Student: The target is a GNAT family protein from Bacillales, possibly just one domain: MHPDYWGKGIATEVANLLVNFGFKELHLHRIYATCDPRNIGSAKVLNKVGMTQEGRLRDALLIKDGWRDSLVFGILQHEWELTSS

The starting binder is a nanobody: QVQLVESGGGLVQAGGSLRLSCAASGSISHALGVGWYRQAPGKQRELVAAIFLDFLFIYADSVKGRFTLSRDNAKNTVYLQMNSLKPEDTAVYYCNVQDPGSYWGQGTQVTVSS

Predicted starting complex, target first:
Amino acid sequence: MHPDYWGKGIATEVANLLVNFGFKELHLHRIYATCDPRNIGSAKVLNKVGMTQEGRLRDALLIKDGWRDSLVFGILQHEWELTSS
Amino acid sequence: QVQLVESGGGLVQAGGSLRLSCAASGSISHALGVGWYRQAPGKQRELVAAIFLDFLFIYADSVKGRFTLSRDNAKNTVYLQMNSLKPEDTAVYYCNVQDPGSYWGQGTQVTVSS
């Protein structure tokens, strides 16, 4: 799904619902995500849902145009409880 | 309507690896979510790994660091690379696509012997 089809607010709302589902219904301790560093919109969504950037993996994904880095974000269950109330 | 066919399951010794594939009958490049769930005997189906919104990867705590989700949109295929397998990973593994309806494969058995 291309992020440009939705406004940034809608993507953030959907991402929030998915994170809430993972902690509340699936009882996860930790959720993590990756995104392309050039996809500033996705990184902003991940920050807005309370995830913390944990690193950048160099040449993590090979695609048609060459290698791409991946940003790594994470959020812990206890951090989610502090930000979701 | 999308049909999903899983493959790559089987019997493997603990510490081994398997790669599951899920071939979709149509395009999955615009799906809201694609991923894998599993169900062990007597337990509820649980999320293993999924990609939502093309960038949000969610892994169950029990598999992170060992399992890697990927996909090839040109082949309409989703993969689950499973490394360092444990007997606790024994289950039927189901492919799932959300678009906007929910579609499930029929499952592939993974059995990990000690």
């Amino acid at each position: 799904m291309h992020p440009d089809y939705w406004g940034k607010g809608i993507a953030t709302e959907v991402a929030n619902l998915l994170v809430n589902f993972g902690f509340k219904e699936l009882h996860l301790h930790r959720i993590y995500a990756t995104c392309d560093p050039r996809n500033i919109g996705s990184a902003k969504v991940l920050n807005k849902v309370g995830m913390t950037q944990e690193g950048r993996l160099r040449d993590a994904l090979l695609i048609k145009d060459g290698w791409r880095d991946s940003l790594v974000f994470g959020i812990l269950q206890h951090e989610w409880e502090l930000t979701s109330s | 309507q999308v049909q999903l066919v899983e493959s790559g399951g089987g019997l493997v010794q603990a510490g081994g690896s398997l790669r599951l594939s899920c071939a979709a009958s149509g395009s999955i490049s615009h799906a809201l979510g694609v991923g894998w769930y599993r169900q062990a005997p007597g337990k509820q189906r649980e999320l293993v790994a999924a990609i939502f919104l093309d960038f949000l990867f969610i892994y169950a705590d029990s598999v992170k660091g060992r399992f890697t989700l990927s996909r090839d949109n040109a082949k309409n295929t989703v993969y689950l690379q499973m490394n360092s397998l444990k007997p606790e990973d024994t289950a039927v593994y189901y492919c799932n696509v959300q678009d906007p309806g929910s579609y499930w494969g029929q499952g592939t058995q993974v059995t990990v012997s000690s």

Where do they meet?

Tutor: Mainly along the binder's CDR2, which lies against a hydrophobic helical surface of the target, including Val14, Ala15 and Leu18, and a strand running from Arg30 to Cys35. Numbering is sequential, not an antibody scheme. All structures and outcomes here are computed, not measured.

Student: The first candidate is Ser29→Pro in CDR1, where serine makes a backbone hydrogen bond with target Met1. Is it predicted to strengthen or weaken binding?

Tutor: Neither; predicted binding stays about the same, so serine remains. Proline has no stable target contact, suggesting that bond matters little.

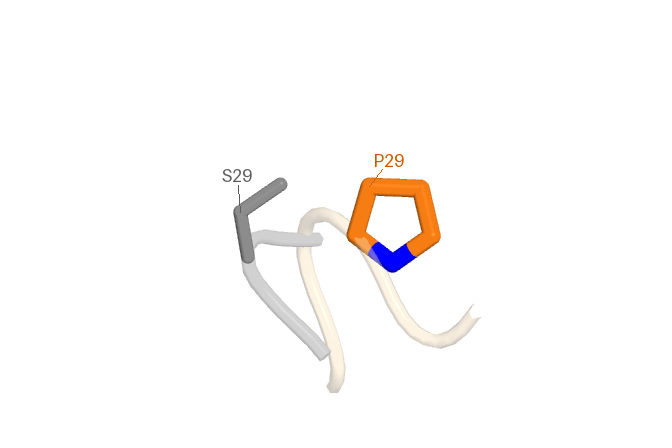
Ser29→Pro, with the old binder overlaid on the new pose: old side chain gray, new orange, and target residues, blue elsewhere, too distant to draw. Here and below, any dashes link polar atoms that lie close in one sampled model; the discussion ignores those that don't recur across predictions.

Student: Binder Phe57, in CDR2, rests against target Thr34. Briefly: Phe57→Tyr and binding?

Tutor: No real predicted effect, so the swap is dropped. Tyrosine only grazes target Tyr32, Ala33 and Thr34; its hydroxyl apparently adds nothing useful.

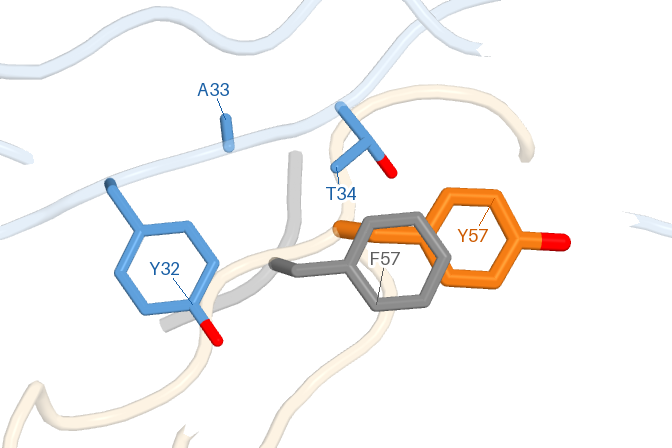
Phe57→Tyr with target Tyr32, Ala33 and Thr34.

Student: In CDR2, Phe52 touches target Leu18, and Phe55 touches target Ser42, Val45 and Leu46. Is Phe52→Tyr with Phe55→Val deleterious?

Tutor: No; the pair is predicted to be advantageous and becomes the best design so far. Tyr52 keeps the Leu18 contact. Val55 meets target Thr34, Cys35 and Leu46, and hydrogen-bonds backbone to backbone with Thr34. Binder Lys64 also no longer sits near the like-charged target Arg30. A smaller, strand-favoring valine may help CDR2 align with the target strand, but neither swap can be credited alone.

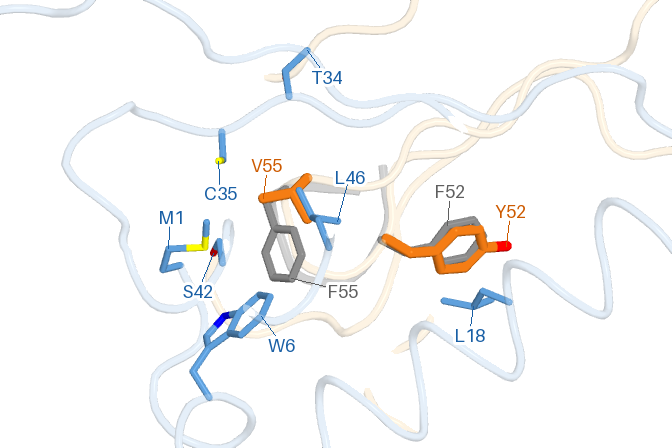
Phe52→Tyr and Phe55→Val with target residues including Leu18, Thr34, Cys35 and Leu46.

Student: Take that valine, beside target Thr34, Cys35 and Leu46. True or false: with Val55→Ile, the binder no longer binds as well.

Tutor: False; it is predicted to bind just as well. Isoleucine keeps those contacts and adds target Ser42, so the extra carbon seems tolerated without benefit. Valine stays.

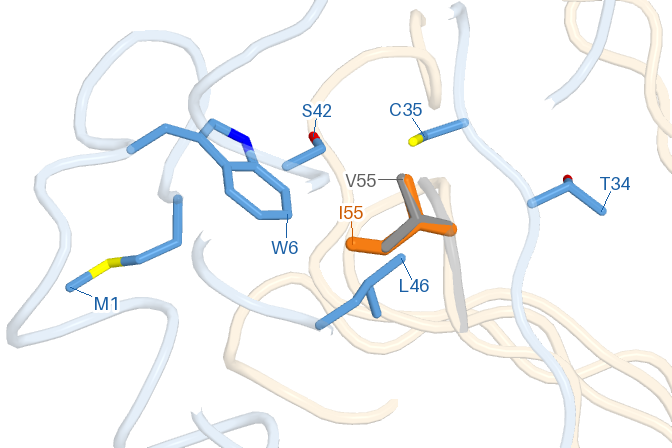
Val55→Ile with target residues including Thr34, Cys35, Ser42 and Leu46.

Student: Binder Phe57 now touches target Tyr32 and Thr34, with a backbone hydrogen bond to Tyr32. Does Phe57→Met make a better or worse binder?

Tutor: A worse one, by prediction, and it is set aside. No reliable bound arrangement emerges. Perhaps a flat ring suits this strand better than a flexible chain.

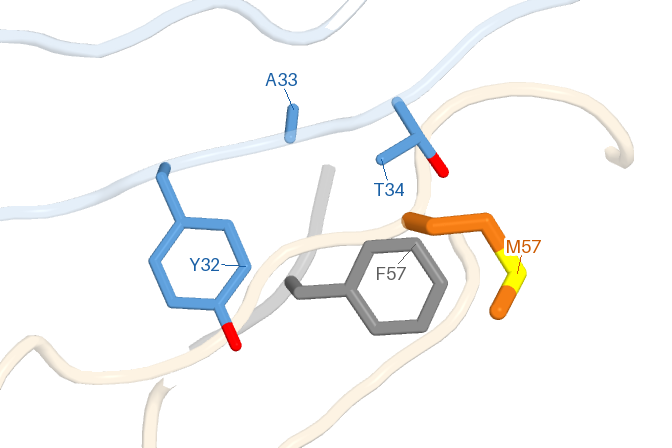
Phe57→Met with target Tyr32, Ala33 and Thr34.

Student: For Phe57→His, replacing that same ring against target Tyr32 and Thr34, which way does binding move?

Tutor: Upward: predicted binding improves, making this the best design so far. Histidine keeps the backbone bond, lies against target Tyr32 and Ala33, and hydrogen-bonds to Thr34. It probably offers both a flat ring and a polar atom better placed than tyrosine's hydroxyl.

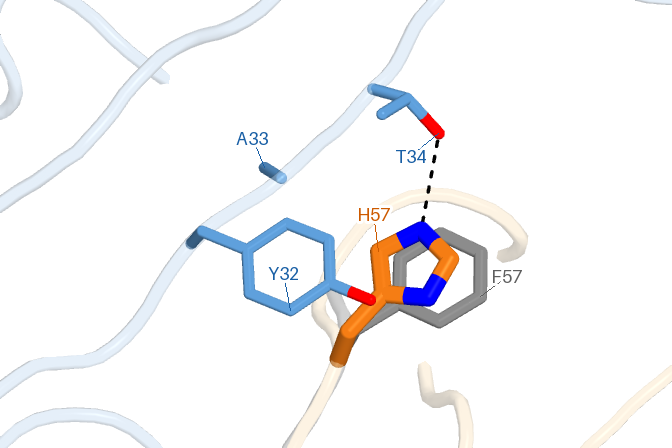
Phe57→His with target Tyr32, Ala33 and Thr34.

Student: Binder Ile58, in CDR2, brushes target Leu18, Leu26 and Leu28. Should Ile58→Pro strengthen or weaken binding?

Tutor: It is predicted to weaken it greatly, so isoleucine stays. The binder cannot be placed with confidence. Proline restricts the backbone and may disrupt the strand pairing next door at binder His57.

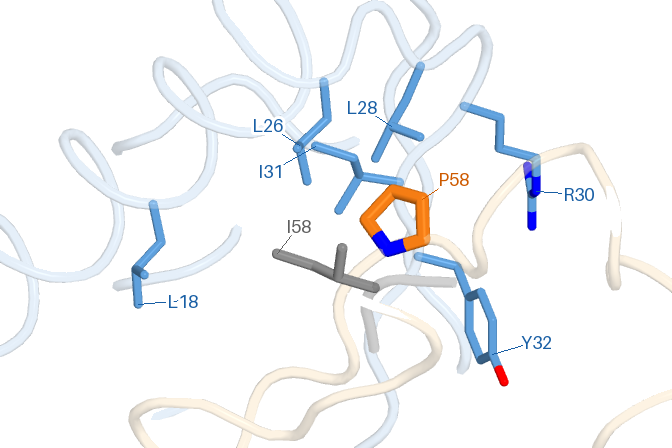
Ile58→Pro, overlaid on the earlier pose, with target residues including Leu18, Leu26 and Leu28.

Student: Binder Leu56, also in CDR2, nestles against target Ala15, Leu18 and Met51. Briefly: Leu56→Tyr and binding?

Tutor: It severely impairs predicted binding, and leucine stays. The modelled placement is uncertain, but a large ring with a polar tip probably fits this hydrophobic recess poorly.

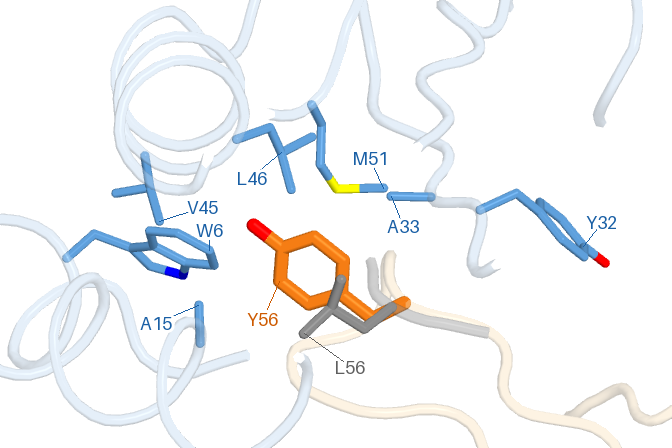
Leu56→Tyr, overlaid on the earlier pose, with target residues including Ala15, Leu46 and Met51.

Student: Leu53, in CDR2, contacts target Met1, Trp6, Val14, Ala15 and Leu18. Is Leu53→Met deleterious?

Tutor: No; it is computed to help, and becomes the best design so far. Methionine lies along target Ala11, Val14, Ala15 and Leu18. Its longer, unbranched chain may follow the helix more closely.

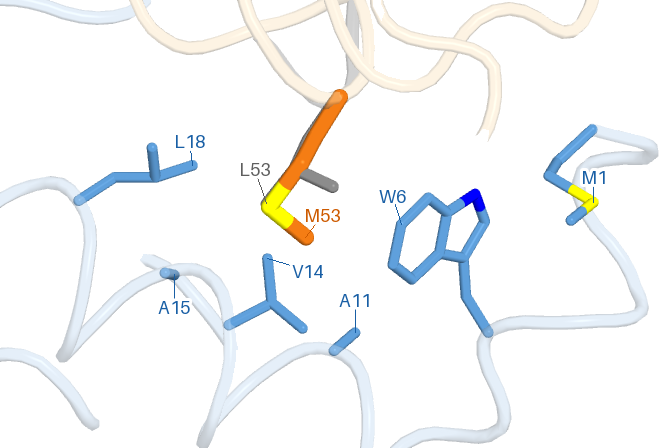
Leu53→Met with target residues including Ala11, Val14, Ala15 and Leu18.

Student: Binder Tyr52 touches target Leu18, while Asp99, in CDR3, has no consistent partner. True or false: with Tyr52→Arg and Asp99→Ser, binding falls below the best design so far.

Tutor: True, it is predicted to bind far less well; neither swap is kept. Arg52 still touches Leu18 and Ser99 remains unengaged, but binder His30 loses target His2, and binder Asp61 loses target Leu28. A charge beside the hydrophobic helix may be costly, though the swaps' effects cannot be separated.

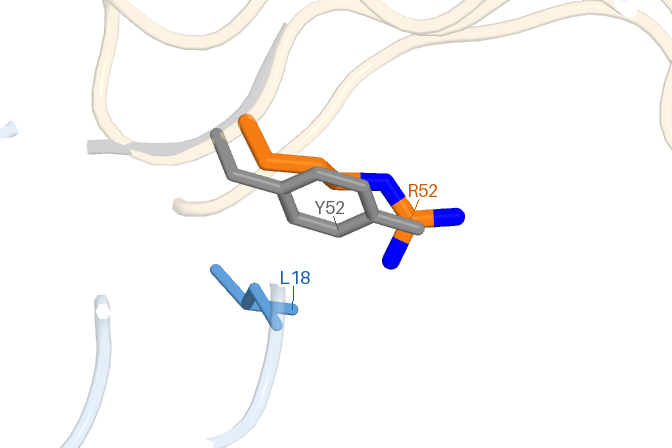
Tyr52→Arg with target Leu18.

Student: Asp54, in CDR2, only skims target Thr34. Would Asp54→Pro give a better or worse binder?

Tutor: A much worse one in the prediction, so aspartate stays. Proline skims Thr34 too, and binder Asp61 loses target Leu28. Those contacts hardly explain the drop; proline may distort the loop.

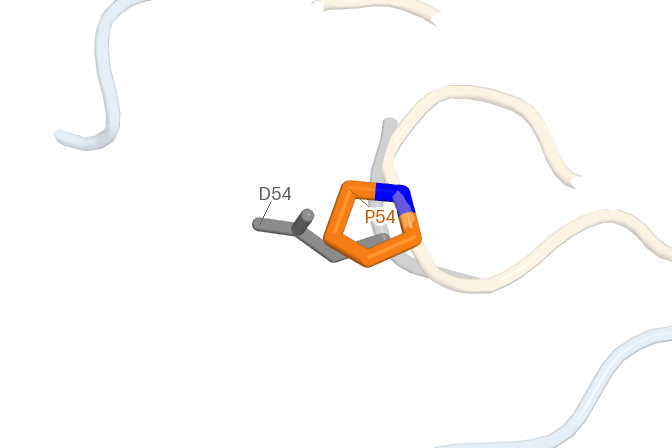
Asp54→Pro, with no target residue near enough to draw.

Student: Leu32, in CDR1, lightly touches target Val14, as binder Ile58 does target Leu18, Leu26, Leu28 and Ile31. Which way does binding go with Leu32→Arg plus Ile58→Tyr?

Tutor: Sharply downward, as computed, and both are dropped. There is no trustworthy pose to inspect. Either the charge or the hydroxyl could be unwelcome near hydrophobic surface.

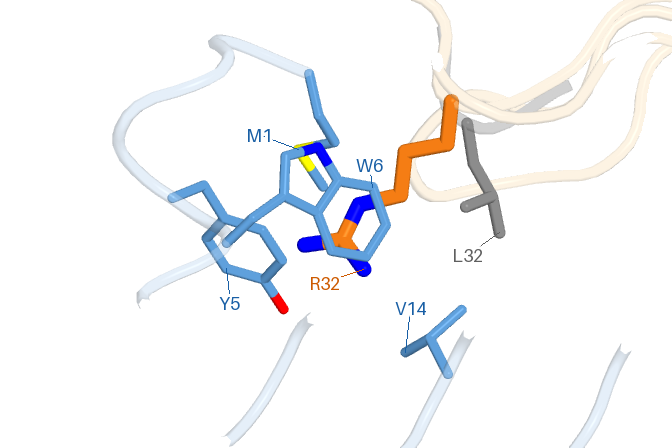
Leu32→Arg, overlaid on the earlier pose, with target Met1, Tyr5, Trp6 and Val14.

Student: Binder Ile58 still just reaches those three target leucines and Ile31. Is Ile58→Phe predicted to strengthen or weaken binding?

Tutor: Predicted to strengthen it greatly, giving the best design so far. Phenylalanine settles against target Leu18, Gly22, Leu26, Leu28 and Ile31, apparently filling a hollow that isoleucine leaves partly empty. That seems to outweigh two losses: binder Asp61's contact with target Leu28, and binder Lys64's hydrogen bond to the backbone of target Arg30.

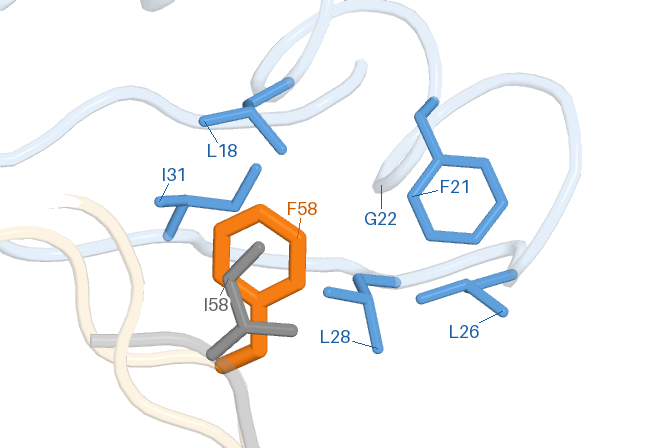
Ile58→Phe with target Leu18, Phe21, Gly22, Leu26, Leu28 and Ile31.

Student: Tyr59, in CDR2, leans on target Tyr32. Briefly: Tyr59→Phe and binding?

Tutor: Essentially no predicted change, so tyrosine stays. Phenylalanine keeps the contact, suggesting the hydroxyl is dispensable.

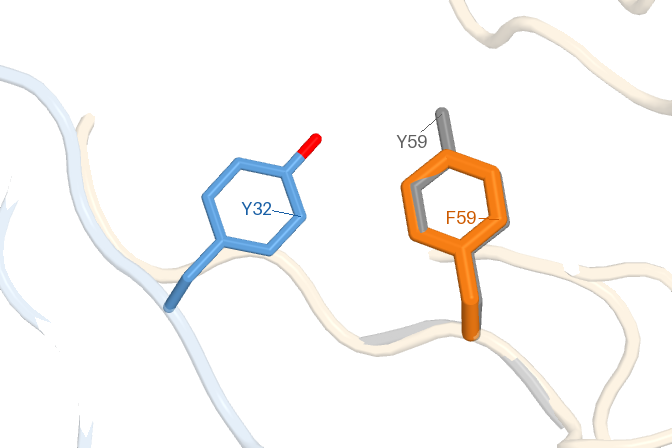
Tyr59→Phe with target Tyr32.

Student: Binder Leu32 grazes target Val14 and Leu18, and binder Leu56 sits against target Leu18 and Met51. Is Leu32→Glu with Leu56→Met deleterious?

Tutor: Yes, strongly so by prediction; neither is kept. Glu32 finds no lasting partner. Met56 touches target Ala15, Leu18, Val19 and Met51, but binder Met53 loses target Trp6, Ala11 and Ala15. Either swap might unsettle that neighboring packing.

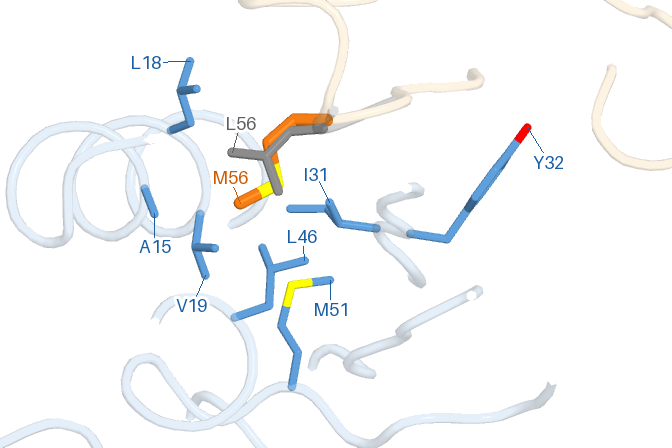
Leu56→Met with target residues including Ala15, Leu18, Val19 and Met51.

Student: True or false: with Leu56→Lys, replacing that leucine beside target Leu18 and Met51, the binder holds less well.

Tutor: True, predicted binding is far weaker, and leucine stays. No dependable complex emerges. Burying a charge in this nonpolar recess is the likely cost.

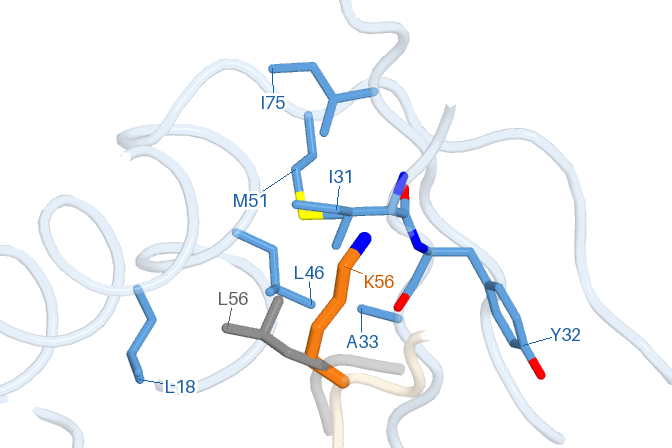
Leu56→Lys, overlaid on the earlier pose, with target residues including Leu18, Leu46 and Met51.

Student: Which design is best overall?

Tutor: The one carrying Phe52→Tyr, Leu53→Met, Phe55→Val, Phe57→His and Ile58→Phe. Its interface is confidently modelled, and it is predicted to bind far better than the start: QVQLVESGGGLVQAGGSLRLSCAASGSISHALGVGWYRQAPGKQRELVAAIYMDVLHFYADSVKGRFTLSRDNAKNTVYLQMNSLKPEDTAVYYCNVQDPGSYWGQGTQVTVSS

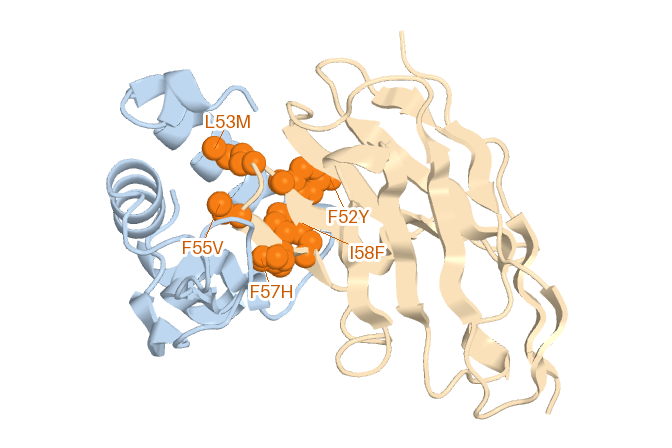
The final complex, target pale blue and binder pale orange, with side chains that differ from the start as orange spheres.

Student: What does this target want from a binder?

Tutor: The predictions favor a CDR2 that pairs with the target strand while covering the hydrophobic helices. Along the strand, that means valine or isoleucine at binder position 55, and histidine at 57, a ring that can hydrogen-bond to target Thr34. Tyrosine and phenylalanine serve equally at 59. Toward the helices, they favor methionine at 53, leucine at 56 and especially phenylalanine at 58, with an aromatic ring retained at 52.

They disfavor proline at 54 or 58, methionine at 57, and a bulky ring or positive charge at 56. Charges at binder positions 32 and 52 also look risky, though that evidence comes only from paired swaps.